Nanobody substitutions against a Pontiella MPN domain-containing protein

The target, an MPN domain-containing protein from Pontiella, possibly one domain of it: MVLRLETELMVRESEIDGTLITSPEHVENCLGELKSAAQECFCLLAINAKQRLIEKHIVSLGTLTSALVHPREVFRCLLMCSAASVILVHNHPSGDPAPSAEDIKITRQLVSAGEIMGIKVLDHVILGETALSLREAGLVKF

The starting nanobody: QVQLVESGGGLVQVGGSLRLSCVVSGSSEDDYFMGWYRQAPGKRREMVADIYGNGGTVYAGSVKGRFTISRDNAKKTSYLQMNNVKPEDTGVYYCRLLSDDEYWGQGTQVTVSS

This is the structural model for those sequences.
């Protein structure tokens, strides 16, 4: 039996203003509570073909590693909700939004898997005291 | 082989200024994160400042307004300008470069004397 944390954050009603969540501000609006979490949480913002947010999933708790955030588990969640694309999100309890080398490796792995699965990874946003978009920072090609 | 060499550390009086430099060698890329971290005796290494390839910056709350990170891509050098230093700024300062991999310098000692 694999225990999976069910998100207590149901998909918010569709009055969220953006169909395109490429801004760190939009991610903060959707997942602001992660900024105060005591440990790292890796979450998915699942987006449908009409570019609307459809689900928020917490995939992993604890320090990010490729063993804990594996494409198999990420894309299983996304296929189950019929996502067309996804934004990756996690927080740094230290407040420093700078990515680790592991964050970069995991992101590139998921981007590659997403191209194969037909579910595009649009961005990876790290929430510290401020939000950092890996796409805007230029560290990963999406 | 990517290598980072820090310089500029030393003894500085409370309220004084010091400029640290970190020269990157062996990298053909300019799209990388550079940063400065520090470690005080008996404490964990903590972020001081980061600078992205696009020029954006992030600072630890304890140094905001006093320290400034910058980079000179032509010289492949990151700078940390430390102004109005305090005793709690004492520690070993490490340069960090993040690209496909993470690289650290050997560190440079900064000691703030009263």
């Amino acid at each position: 039996m694999v225990l999976r944390l069910e998100t207590e954050l149901m998909v918010r009603e569709s009055e969220i203003d953006g169909t395109l969540i490429t801004s760190p501000e939009h991610v903060e609006n959707c997942l602001g509570e992660l900024k105060s979490a005591a440990q790292e949480c890796f979450c998915l913002l699942a987006i449908n073909a009409k570019q609307r947010l459809i689900e928020k999933h917490i995939v992993s708790l604890g320090t990010l590693t490729s063993a804990l955030v594996h494409p198999r588990e990420v894309f299983r969640c996304l296929l189950m909700c019929s996502a067309a694309s996804v934004i990756l999100v996690h927080n740094h309890p230290s407040g420093d939004p700078a990515p680790s080398a592991e964050d970069i490796k995991i992101t590139r792995q998921l981007v590659s898997a997403g191209e194969i699965m037909g579910i595009k990874v649009l961005d990876h946003v790290i929430l510290g005291e401020t939000a950092l978009s890996l796409r805007e920072a230029g560290l990963v090609k999406f | 082989q990517v290598q980072l060499v820090e310089s500029g550390g030393g003894l500085v009086q409370v309220g004084g200024s010091l400029r640290l430099s970190c020269v990157v060698s062996g990298s053909s890329e300019d799209d990388y994160f550079m940063g400065w971290y520090r470690q005080a005796p008996g404490k964990r290494r903590e972020m001081v400042a980061d600078i992205y390839g696009n020029g954006g910056t992030v600072y630890a709350g304890s140094v905001k307004g006093r320290f400034t990170i910058s980079r000179d891509n032509a010289k492949k050098t990151s700078y940390l300008q430390m102004n109005n230093v305090k005793p709690e700024d004492t520690g070993v300062y490490y340069c960090r470069l993040l690209s496909d991999d993470e690289y650290w310098g050997q560190g440079t000692q900064v000691t703030v004397s009263s």

The site spans a target loop (A98 to S100), the following helix (A101, I104, K105, R108), and a stretch near the C-terminus: L132 in a strand, E136 and A137 in a helix, and G138 to K141 in a loop. Numbering is sequential along each chain rather than by an antibody scheme. All structures and binding effects here come from computer models, not measurements. The starting nanobody has no reliable modelled pose.

Round 1 makes D31L/G56L/D100E, one substitution in each CDR, and gives a large predicted gain. The nanobody now settles on the site, with its L56 against target A137. Binder E100 only grazes target A101 and K105, and binder L31 makes no lasting contact. Leucine offers a nonpolar surface that glycine lacks, which may suit the alanine, but the three effects cannot be separated. This becomes the working design.

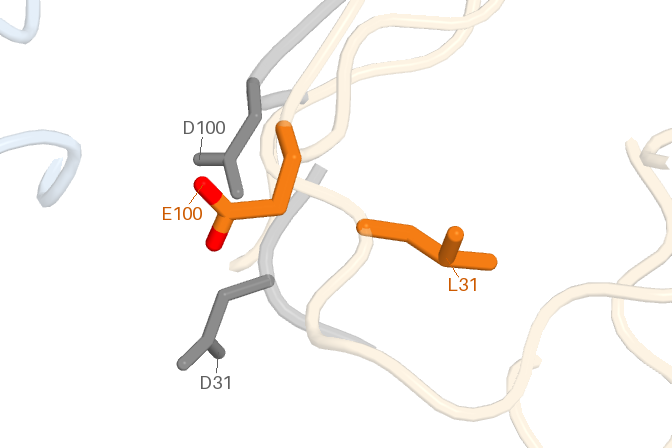
D100E and D31L, with the old binder laid onto the new pose; old side chains are gray, new ones orange, and target residues blue in close-ups, though none is near enough here. Only one of the repeated predictions is pictured each time, with dashes for its possible hydrogen bonds; the text goes by what most predictions agree on, which may be fewer bonds.

Round 2 tries N54Y in CDR2, and the modelled interaction gets much weaker. Binder N54 lies against target A137 and hydrogen bonds to the backbone of E136 and A137. With tyrosine, no dependable pose remains. A short amide suits exposed backbone at the end of a helix, and a bulky ring probably cannot bond at such close range.

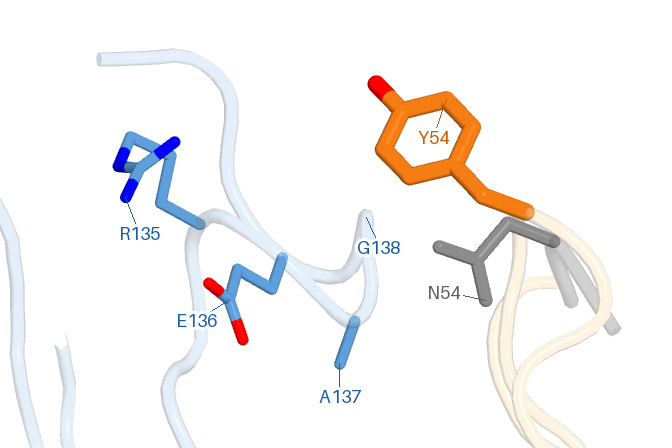
N54Y beside target R135, E136, A137 and G138.

In round 3, F33L/Y52M/E100W is a far poorer predicted binder. In the working design, binder F33 rests on target A98, binder Y52 covers target L132, A137 and L139, and binder E100 sits at the margin. The variant has no settled pose. Removing both rings may undo the nonpolar packing, though the large new tryptophan could also be responsible.

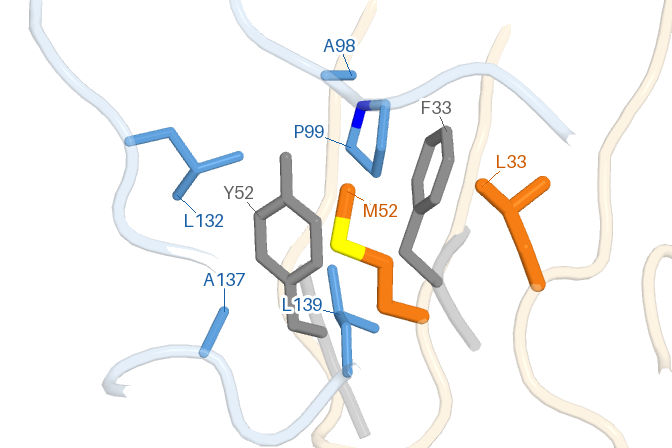
Y52M and F33L with target A98, P99, L132, A137 and L139.

Round 4 tests N54R, with a large predicted loss. The pose again becomes uncertain, and the asparagine's bonds to the target backbone at E136 and A137 go with it. Arginine can donate hydrogen bonds and might seem a match for the acidic E136, but it is much longer. Together with tyrosine, it suggests that this position needs a compact polar side chain.

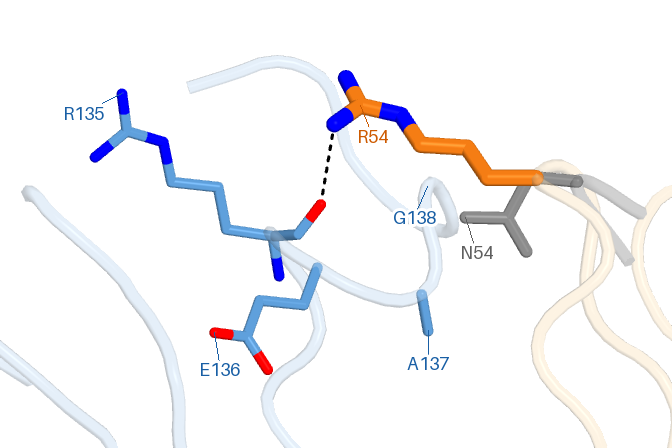
N54R beside target R135, E136, A137 and G138.

Round 5 brings L56F/R96M, which is expected to hurt badly. Before the change, binder L56 touches target A137, and binder R96 in CDR3 forms a salt bridge with target D96. Afterwards the nanobody cannot be placed with confidence. Methionine cannot pair with an aspartate, and phenylalanine may crowd the alanine, so either could explain the result.

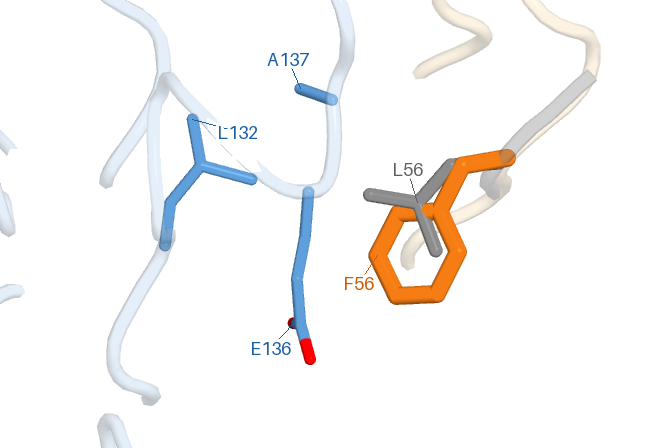
L56F near target L132, E136 and A137, with the variant laid onto the earlier pose.

Round 6 alters CDR3 with E100D/D101S/E102D and leaves predicted binding about level. Binder E100 and E102 only brush the target helix, and binder D101 has no regular partner. None of the replacements holds a contact, so there seems to have been little to lose. The round 1 design stays in place.

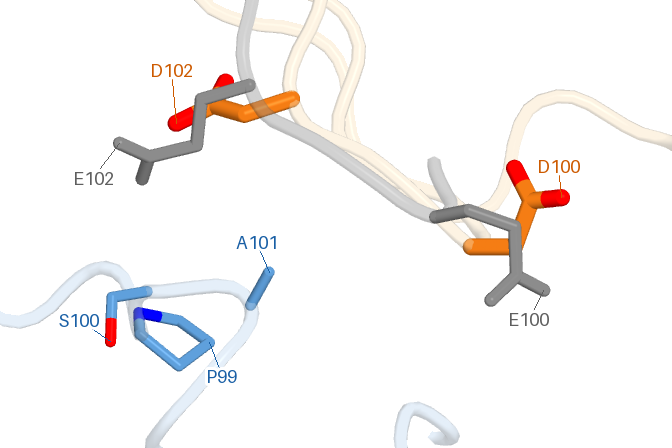
E100D and E102D near target P99, S100 and A101.

With G53N/L98V in round 7, the modelled interaction gets stronger. Binder position 53 has no stable contact before or after. Binder L98 lay across target P99, S100, A101 and I104, whereas the smaller valine touches only A101. Contacts appear elsewhere: binder Y32 meets target R108, binder E100 forms a salt bridge with that arginine, and binder E102 hydrogen bonds to the backbone of target A101. A shorter side chain may let CDR3 sit closer to the helix, although neither substitution is tested alone. Both enter the working design.

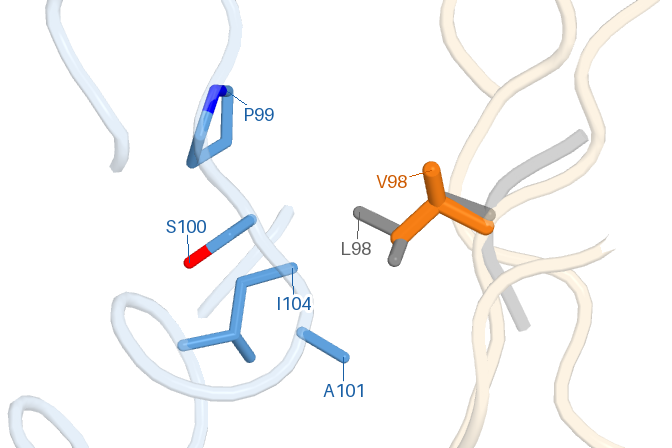
L98V against target P99, S100, A101 and I104.

Round 8 applies L31I/E100D, with no clear predicted effect. Neither leucine nor isoleucine at binder position 31 engages the target. The shorter D100 gives up the salt bridge to target R108 and only skims it and A101, suggesting that this charge pair is dispensable here. The pair of substitutions is not kept.

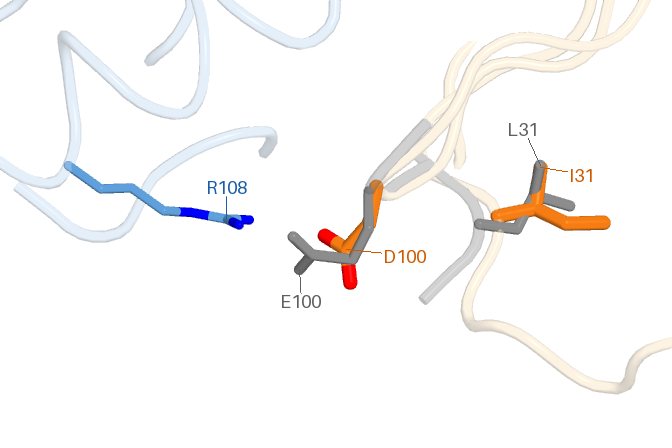
E100D and L31I, with target R108.

Round 9 takes F33L alone, and the modelled interaction holds steady. Binder F33 contacts target A98, P99 and L139. Leucine retains only P99, but binder Y52 now also reaches that proline, perhaps compensating. This points toward Y52M or E100W as the trouble in round 3, although the background differs. The working design keeps F33.

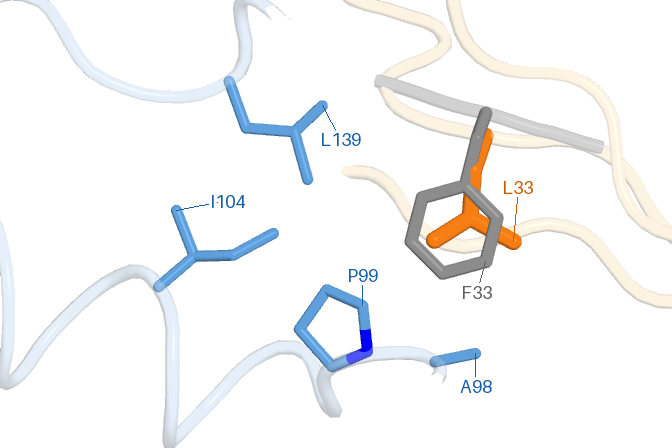
F33L among target A98, P99, I104 and L139.

Round 10 makes E29D in CDR1, for a predicted gain. The glutamate had no consistent partner, while the aspartate forms a salt bridge with target R108. Binder Y32 leaves target I104 and R108, and binder L31 now lies on target L139 and V140 and hydrogen bonds to R108 through its backbone. Since the charge is unchanged, the shorter side chain presumably favors a loop arrangement that serves both the arginine and the nonpolar patch. D29 is carried forward.

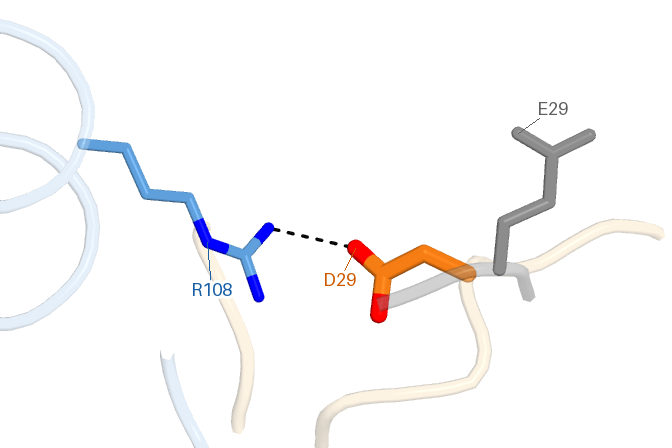
E29D and target R108, with the old binder laid onto the new pose.

Round 11 tries Y52A, and the result is a poorer predicted binder. The tyrosine spans target L132, A137 and L139, while alanine reaches only A137. Binder L31 also loses its hold on target R108 and V140, and binder N53 loses a backbone bond to target A137. New contacts from binder F33 to target L132, and from binder Y37 and M47 to target D96, do not make up the difference. The ring appears both to cover the nonpolar patch and to keep neighboring contacts aligned.

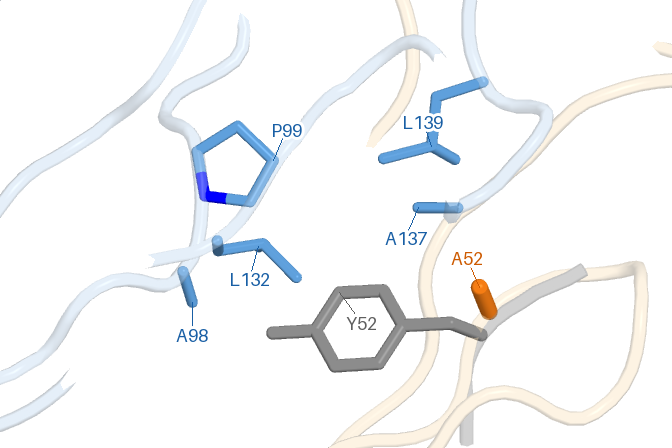
Y52A with target A98, P99, L132, A137 and L139.

In round 12, F33Y/E100D is expected neither to help nor to hurt. Binder Y33 keeps the packing on target P99 and L139, trading the A98 contact for a hydrogen bond to the P99 backbone. Binder D100, like the glutamate, touches target K105 and pairs with R108, but binder D29 loses its own salt bridge to that arginine. The changes may offset one another, and the round 10 design stands.

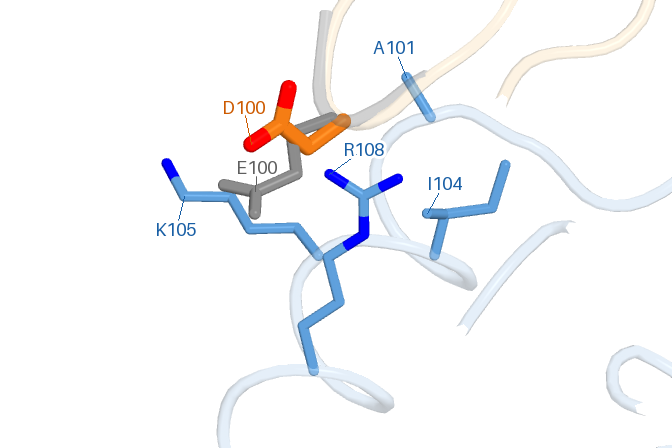
E100D beside target A101, I104, K105 and R108.

Round 13 introduces Y32N/Y52R, and the modelled interaction gets far weaker. Binder Y32 had only a glancing contact with target L139, whereas binder Y52 covered L132, A137 and L139. No reliable pose survives. Placing a charge on that nonpolar patch is the likelier cause, consistent with the predicted loss for Y52A, but Y32N may contribute.

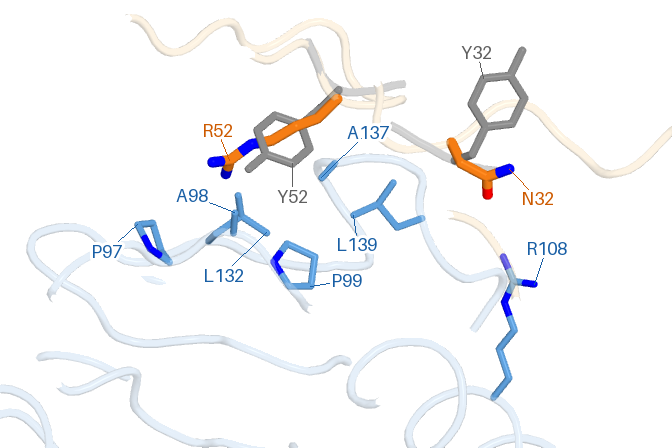
Y52R and Y32N near target P97, A98, P99, R108, L132, A137 and L139, with the variant laid onto the earlier pose.

Round 14 tests L31Y/S99G, and the prediction hardly moves. Binder Y31 lies on target L139, V140 and K141 as leucine did, though without the backbone bond to R108. Serine and glycine at binder position 99 both just graze target A101 and I104. The surface under position 31 seems open enough for a ring. Neither substitution is adopted.

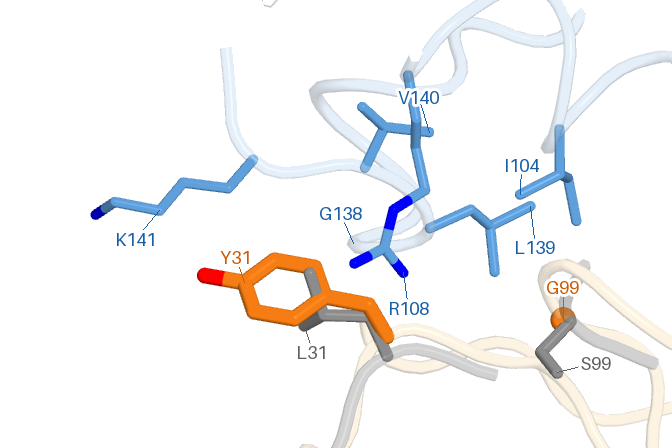
L31Y and S99G with target I104, R108, G138, L139, V140 and K141.

Round 15 combines D29E/L31P/S99A and gives a predicted loss. Binder E29 no longer pairs with target R108, binder P31 loses all of the leucine's contacts, and binder A99 stays marginal. The pose shifts: binder Y32 picks up target I104, R108 and L139, while binder F33 leaves L139 and binder N53 loses its bonds to the backbone of target A137 and G138. Reversing round 10 plausibly matters, and proline both restricts the loop and lacks a backbone NH, but their shares are unknown.

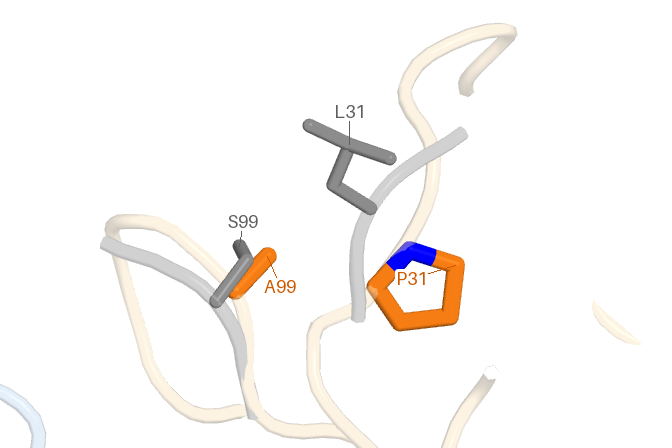
L31P and S99A, with the old binder laid onto the new pose and no target residue near enough to draw.

The best design overall is that of round 10, carrying E29D/D31L/G53N/G56L/L98V/D100E. It has a confidently modelled interface and is a far better predicted binder than the start.

Its sequence: QVQLVESGGGLVQVGGSLRLSCVVSGSSDDLYFMGWYRQAPGKRREMVADIYNNGLTVYAGSVKGRFTISRDNAKKTSYLQMNNVKPEDTGVYYCRLVSEDEYWGQGTQVTVSS

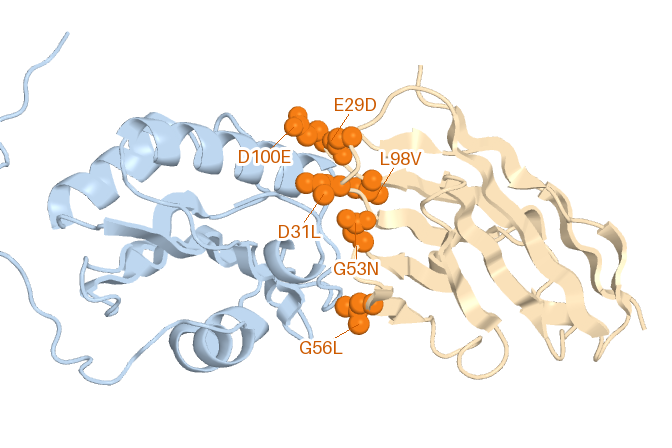
The final complex, with the target pale blue, the binder pale orange, and side chains that differ from the start as orange spheres.

For this target, the predictions favor a large ring at binder position 52, over target L132, A137 and L139, and a compact asparagine at 54, against the backbone of E136 and A137. Binder N53 adds bonds to the target backbone at A137 and G138. Leucine or tyrosine at binder 31 covers target L139 to K141, and phenylalanine, leucine or tyrosine at 33 covers P99. Target R108 is best met by aspartate at binder 29, supported by either acidic residue at 100, although neither salt bridge appears essential by itself. Valine at binder 98, introduced together with N53, suits target A101.

The predictions argue against trimming Y52 to alanine and against long or bulky side chains at 54. Arginine or methionine at 52, asparagine at 32, proline at 31, phenylalanine at 56, methionine at 96 and tryptophan at 100 also call for caution, though each was tried only alongside other substitutions.